The nanobody in this example covers a surface of a DUF6176 family protein from Halobacteria where helices, strands and loops meet. Hydrophobic side chains lie exposed there among many acidic residues and several arginines. All poses and changes in binding described here come from a structural model and have not been checked by experiment.

Target sequence: MVDAILSKRRVDPEKVDQLRDYFDSLDDRQELFERGLDLEEVYTEAAFLQDDGEGPVLYYYIEQSDDFPPELDREDIDDQDLLELSAEHEAVLNEVCLEPARNGDEERNRFETLFFASTIDRRA

Starting nanobody sequence: QVQLVESGGGLVQPGGSLRLSCAASGFLFRSFDMYWVRQAPGKGPEWLSHMFKDKNLTKYTDSVKGRFTISRDNAKNTLYLQMNSLKPDDTAVYYCVAEHIRFVVQDYWGQGTQVTVSS

Predicted complex (target, then binder):
Amino acid sequence: MVDAILSKRRVDPEKVDQLRDYFDSLDDRQELFERGLDLEEVYTEAAFLQDDGEGPVLYYYIEQSDDFPPELDREDIDDQDLLELSAEHEAVLNEVCLEPARNGDEERNRFETLFFASTIDRRA
Amino acid sequence: QVQLVESGGGLVQPGGSLRLSCAASGFLFRSFDMYWVRQAPGKGPEWLSHMFKDKNLTKYTDSVKGRFTISRDNAKNTLYLQMNSLKPDDTAVYYCVAEHIRFVVQDYWGQGTQVTVSS
Repeated sequence: MVDAILSKRRVDPEKVDQLRDYFDSLDDRQELFERGLDLEEVYTEAAFLQDDGEGPVLYYYIEQSDDFPPELDREDIDDQDLLELSAEHEAVLNEVCLEPARNGDEERNRFETLFFASTIDRRA
Repeated sequence: QVQLVESGGGLVQPGGSLRLSCAASGFLFRSFDMYWVRQAPGKGPEWLSHMFKDKNLTKYTDSVKGRFTISRDNAKNTLYLQMNSLKPDDTAVYYCVAEHIRFVVQDYWGQGTQVTVSS
């Protein structure tokens, strides 16, 4: 089974170009990034950016195994390029996105999923 | 499947103390950032404290700094919030939140435990 998830994170307006530059850089590293998704039992990841009238928002769409998250320890990963990309991904998102849990943050970040269908075979 | 179950809430007098627990299962507990979040009636969520997965680093919002202490016991897969010097304004539902951040970013919420601070 597949869980389809949409979530959002507010982006620091002064760091939108940094966010765009990072995702642009992934085009040259797409196979490496896809190996990371495979390790996490994620089938699809897509990121979108739009201002919602109050500032820039990163919308993040994920299709994952219904067993997500796997019990995967970073210490057990033996691929150094993958570890470096994972650390870079985490560091960039933490730098450019506003942290959750601020006074004035009135919404949870995850949307209610109403429907999902796909013609692509996603066997677990 | 990720599960978070809060406990330890209840009715307490102003100035009193409570210790909340959050039992976690279905994921590698030590690999997740953990938070305590509260929501009072008619208000948005307030994220109180952050326990980082990779370090012994904690952060607190100003309204609870010095009164509340977040801690974790990785052997028991349990997150704690020690709440001291409680005030009526601390009345809320308290949630445990786990955040996975690697190639995907997901947060998971417990069902919450009610804390009421009243004479």

Residues are numbered sequentially along each chain, not by an antibody scheme. The binder's CDR3 loop supplies the center of the interface, with CDR1, CDR2 and some framework residues around it. Each trial makes one or more mutations in the template, the best design so far, and is compared with that template.

Trial 1 introduces H100W+F103Q+V105D in CDR3, and predicted binding is reduced. In the template, binder H100 hydrogen bonds to target E40 and rests on target F68, while binder F103 sits among the target's helical residues F33, G36, L82, L85 and S86. Binder V105 only grazes the target. The variant has no reliable pose. Putting polar glutamine in a largely hydrophobic pocket is a plausible cause, but the mutations cannot be judged separately.

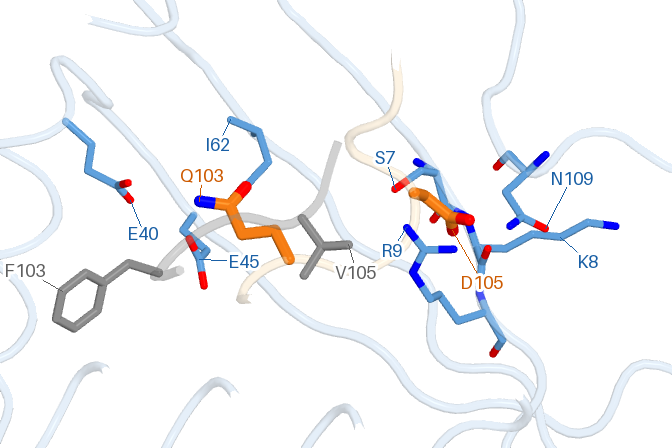
F103Q and V105D, laid onto the earlier design's pose near target R9, E40 and I62, with old side chains gray, new ones orange and target residues blue. The close-ups each come from a single predicted structure, whose polar contacts are dashed; the description keeps to bonds found in a majority of the models.

Trial 2 makes S31D in CDR1. Predicted binding is improved, and the variant becomes the template. The serine scarcely reaches target L72, and the aspartate lies near the like charge of target D73, so the local contacts do not explain the gain. Elsewhere, binder P45 and W47 engage target E107 and binder H50 meets target E99, while binder R102 and F103 loosen their contact with target E40. A small shift of the whole nanobody may be responsible.

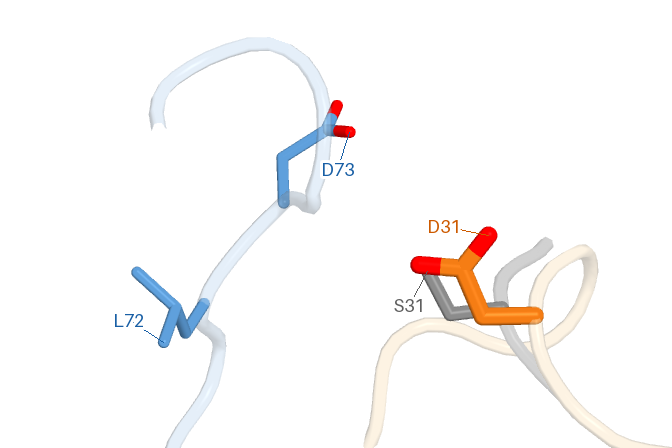
S31D beside target L72 and D73.

With F27L+H100S, trial 3 gives much lower predicted affinity. Binder F27 in CDR1 has only a glancing contact with target P69 and E71, whereas H100 both bonds to target E40 and covers target F68. The model cannot place the variant with confidence. Serine is probably too short to do both jobs, although F27L may contribute.

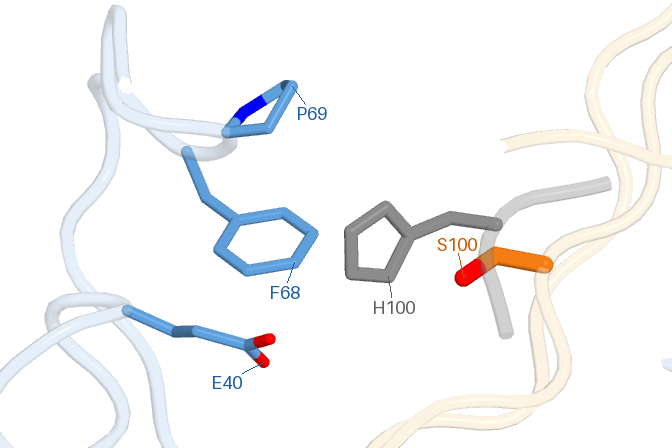
H100S with target E40, F68 and P69.

Trial 4 tests R102V in CDR3, and predicted binding is greatly reduced. The arginine lies against target E40 and donates a hydrogen bond to the backbone of target L72. Valine has no polar group to offer these partners, which may be why no dependable pose emerges.

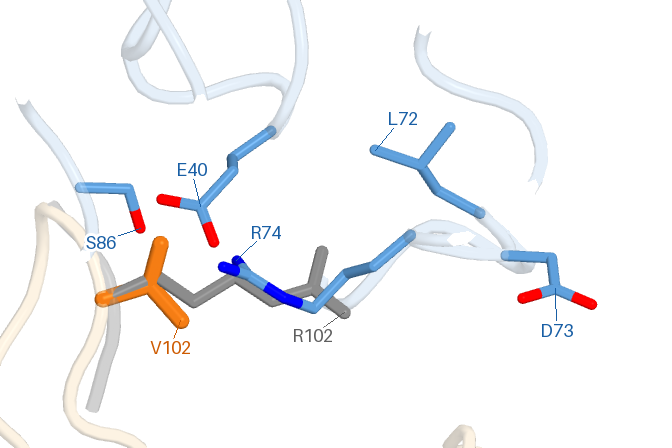
R102V among target E40, L72 and R74.

Trial 5 combines V104T+Y108I in CDR3. Predicted affinity is higher, and both mutations pass into the template. Binder V104 packs against target V42, I62 and F68. Threonine, of similar shape, keeps V42 and F68 and adds a hydrogen bond to target E45, suiting a hydrophobic patch with a polar edge. Position 108 touches the target only lightly before and after. New links also form from binder Q106 to target R110 and from binder D107 to target R9. Either mutation could account for the gain.

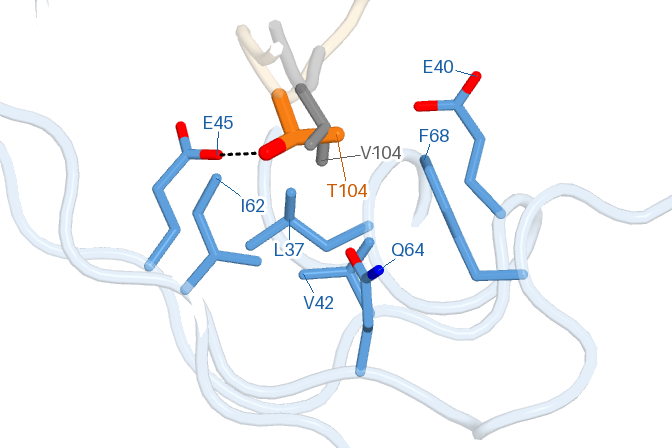
V104T near target V42, E45, I62 and F68.

In trial 6, Q106N in CDR3 sharply lowers predicted affinity. The glutamine packs against target I62 and F68 and hydrogen bonds to target Q64 and R110. Asparagine carries the same amide on a shorter arm, and the variant finds no convincing pose. In this template, the loop may hold position 106 too far away for the shorter side chain.

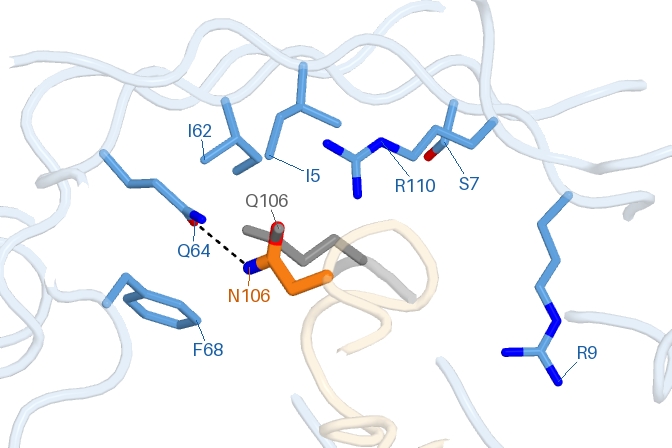
Q106N with target I62, Q64, F68 and R110.

Trial 7 makes R102P, and predicted binding is much reduced. In the current template, binder R102 forms a salt bridge with target E40 and lies along target R74 despite their like charges. Proline cannot donate a hydrogen bond and also constrains the backbone. Either property could explain why the model fails to settle on a pose.

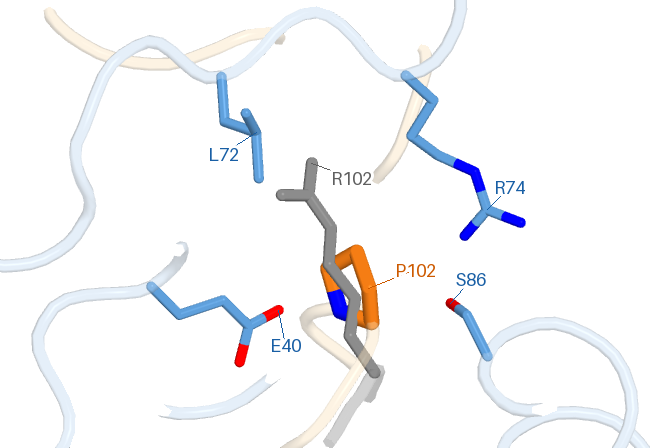
R102P beside target E40 and R74.

For E99D in CDR3, trial 8 shows a large fall in predicted affinity. Binder E99 forms a salt bridge with target R9 on a strand. Aspartate keeps the charge, yet the variant cannot be placed reliably, which suggests that the reach of glutamate matters as well.

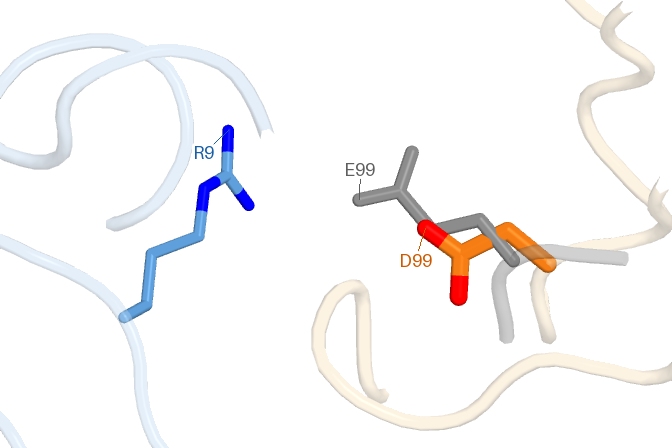
E99D opposite target R9.

Trial 9 introduces H100Y, which improves predicted binding and joins the template. Tyrosine preserves the histidine's hydrogen bond to target E40 and its packing against target F68, and extends the packing to target E40 and P69. A larger ring with a polar tip seems well matched to this junction of acidic and hydrophobic residues. Farther away, binder K59 gains a salt bridge with target E99.

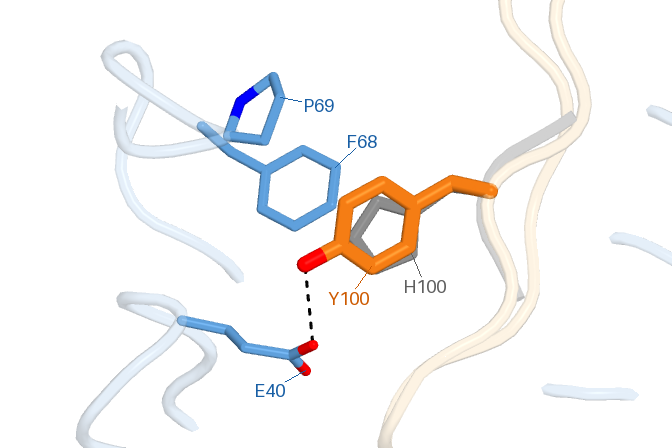
H100Y against target E40, F68 and P69.

Trial 10 pairs H50R+Q106E, and predicted affinity is far lower. In CDR2, the arginine replaces the histidine's hydrogen bond and packing at target E99 with a salt bridge, and also bonds to target N94. Binder E106 retains target Q64 and F68 but gives up target I62. Binder W47, K59 and T61 lose packing against the target loop that runs from E99 to N109. The new salt bridge apparently cannot offset these losses, though neither mutation is isolated.

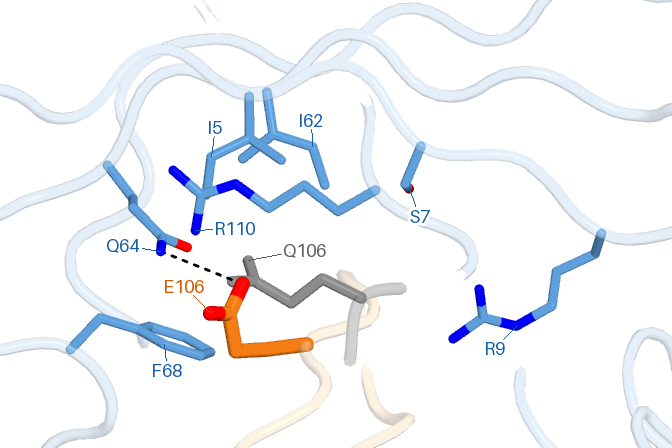
Q106E near target I62, Q64 and F68.

Trial 11 reverses a charge with R102E. Predicted binding is strongly reduced. The glutamate forms a salt bridge with target R74 and a hydrogen bond to target S86, but it loses the arginine's bond to the backbone of target L72 and sits close to the negative target E40. Because the position lies between opposite charges, pairing with R74 probably comes at the price of repelling E40.

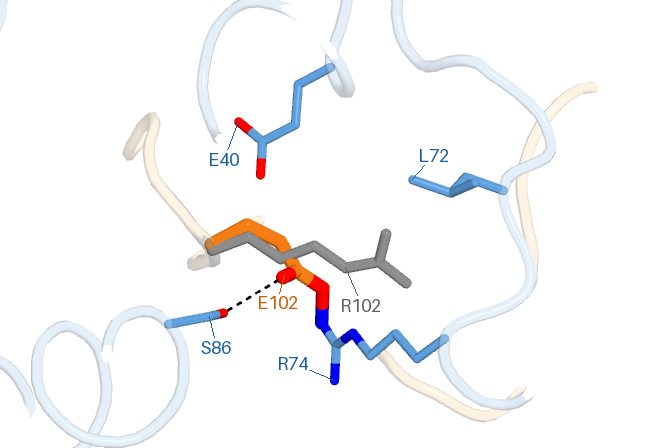
R102E with target E40, L72, R74 and S86.

Y35E+D107E, in trial 12, also greatly reduces predicted binding. Binder Y35 in CDR1 rests on target P100, and glutamate there finds no lasting partner. In CDR3, the longer E107 still contacts target N109 but loses the aspartate's salt bridge with target R9 and its backbone hydrogen bond to target R110. Both the missing ring and the altered reach could matter.

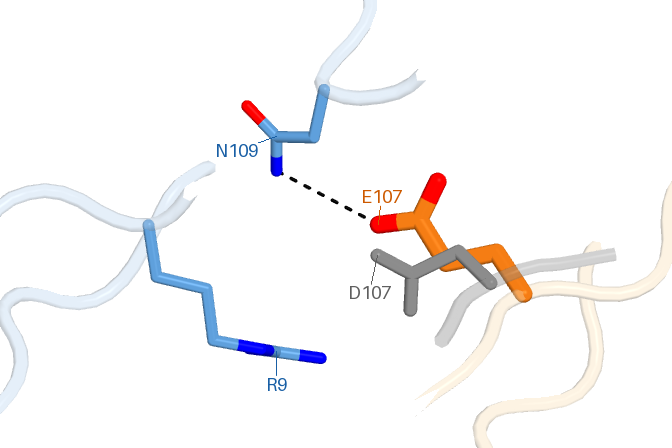
D107E beside target R9 and N109.

Trial 13 tests F52L+Q106E, and predicted affinity drops steeply. Binder F52 in CDR2 only brushes target E99, while binder Q106 engages target I62, Q64 and F68. No trustworthy pose remains. Q106E is shared with trial 10, which casts suspicion on a negative charge beside these hydrophobic residues, but it has a companion mutation in both trials.

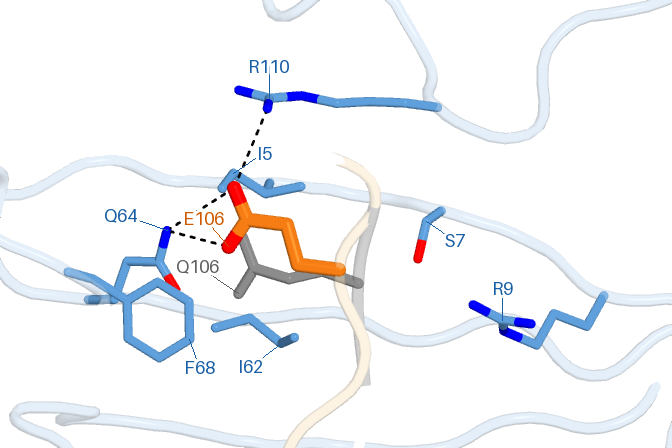
Q106E with target I62, Q64 and F68.

In trial 14, R30V in CDR1 lowers predicted affinity. The arginine forms a salt bridge with target D73, whereas valine makes no persistent contact. The salt bridge from binder K59 to target E99 disappears too. A positive charge likely helps along this acidic loop.

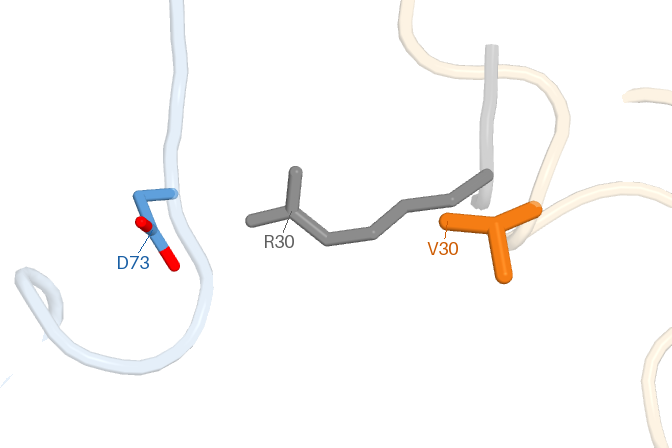
R30V near target D73.

Trial 15 brings together G26L+R102S+Q106N. Predicted binding is improved, and all three mutations enter the template. Position 26 in CDR1 remains at the fringe, near target P69. Binder S102 hydrogen bonds to both target E40 and R74, as a small neutral hydroxyl can, without the arginine's repulsion from R74. Binder N106 bonds to target Q64 and R110 and packs against target F68. Q106N alone was strongly unfavorable in trial 6, so its effect seems to depend on its surroundings, which now also include Y100. The gain can be credited only to the combination.

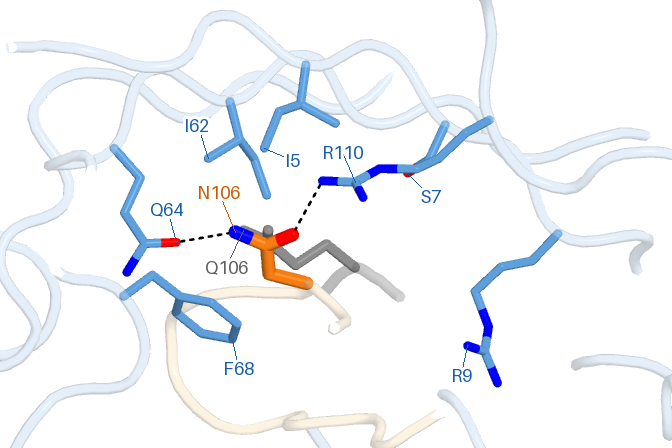
Q106N among target Q64, F68 and R110.

Trial 16 restores the original tyrosine with I108Y, and predicted binding is greatly reduced. The isoleucine now packs against target F68 and P69, which the tyrosine merely skims. Binder F32 also loses target P69, and binder P45 loses its backbone hydrogen bond with target E107. The compact, branched side chain appears to fit this loop better than the larger ring.

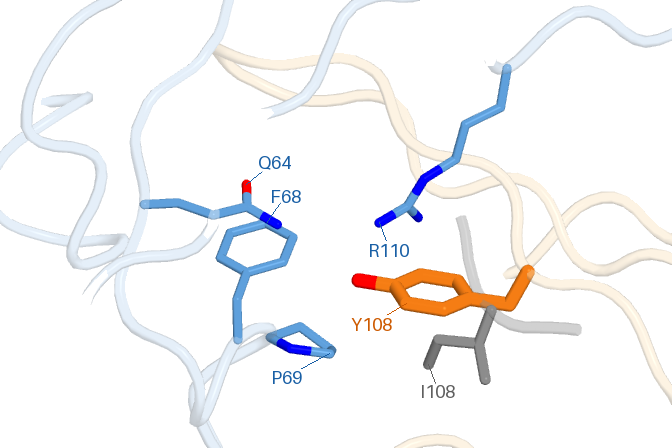
I108Y beside target F68 and P69.

Trial 17 makes N56G+I108Y, giving lower predicted affinity. Position 56 in CDR2 has no stable contact with the target as either residue, and tyrosine again gives up the isoleucine's packing against target F68 and P69. The loss is milder than with I108Y alone, a difference the contacts do not explain.

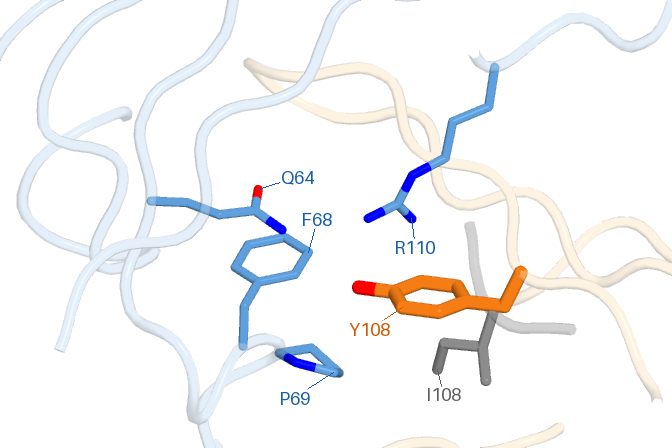
I108Y with target Q64, F68, P69 and R110.

With L28Y+S102Y+D107Q in trial 18, predicted affinity is much lower. Binder Y28 in CDR1 adds target L72 to the leucine's contact with target D73. Binder Y102 packs against target E40, R74, I77 and S86 but lacks the serine's hydrogen bonds. Binder Q107 keeps only a backbone bond to target R110, losing the salt bridge there and the hydrogen bond to target N109. The added packing seems a poor exchange for these polar links, although the blame cannot be divided.

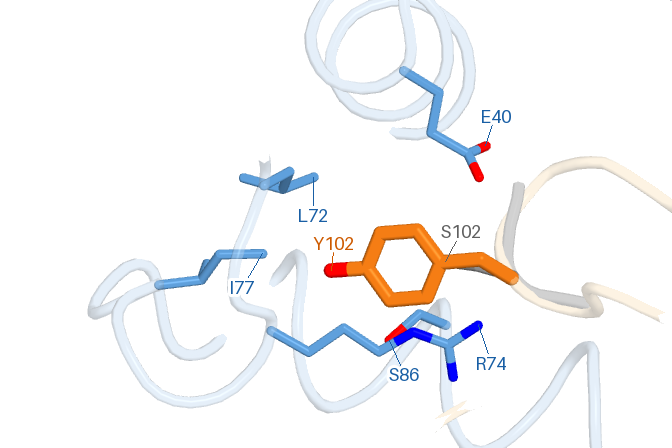
S102Y among target E40, R74, I77 and S86.

The best design is the template from trial 15, which carries G26L+S31D+H100Y+R102S+V104T+Q106N+Y108I. Its predicted affinity is far higher than that of the starting nanobody, and its interface is modelled with confidence.

Final nanobody sequence: QVQLVESGGGLVQPGGSLRLSCAASLFLFRDFDMYWVRQAPGKGPEWLSHMFKDKNLTKYTDSVKGRFTISRDNAKNTLYLQMNSLKPDDTAVYYCVAEYISFTVNDIWGQGTQVTVSS

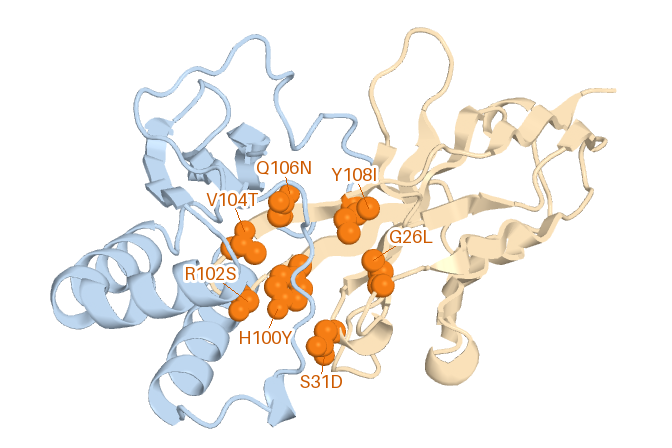
The final complex, with the target pale blue, the binder pale orange and side chains that differ from the start shown as orange spheres.

Against this target, the predictions favor a CDR3 that fills two hydrophobic sites. Binder F103 occupies the helical pocket lined by target F33, L37, L82 and L85, while tyrosine at 100 and isoleucine at 108 cover the loop around target F68. Between these sites, small polar side chains do well in combination: serine at 102 bridges target E40 and R74, and threonine at 104 and asparagine at 106 bond to target Q64. Acidic side chains of suitable length, glutamate at 99 and aspartate at 107, pair with target R9 and R110. At the edges, the predictions favor keeping arginine at 30, and binder Y35, P45, W47 and H50 support the target loop from E99 to N109.

The predictions disfavor valine, proline or glutamate at 102, aspartate at 99 and a return to tyrosine at 108. Glutamine at 103, serine at 100 and glutamate at 106 are also suspect, though each appears only alongside other mutations. Even a conservative change of length can be costly, and a mutation that does poorly in one template may be accommodated in another.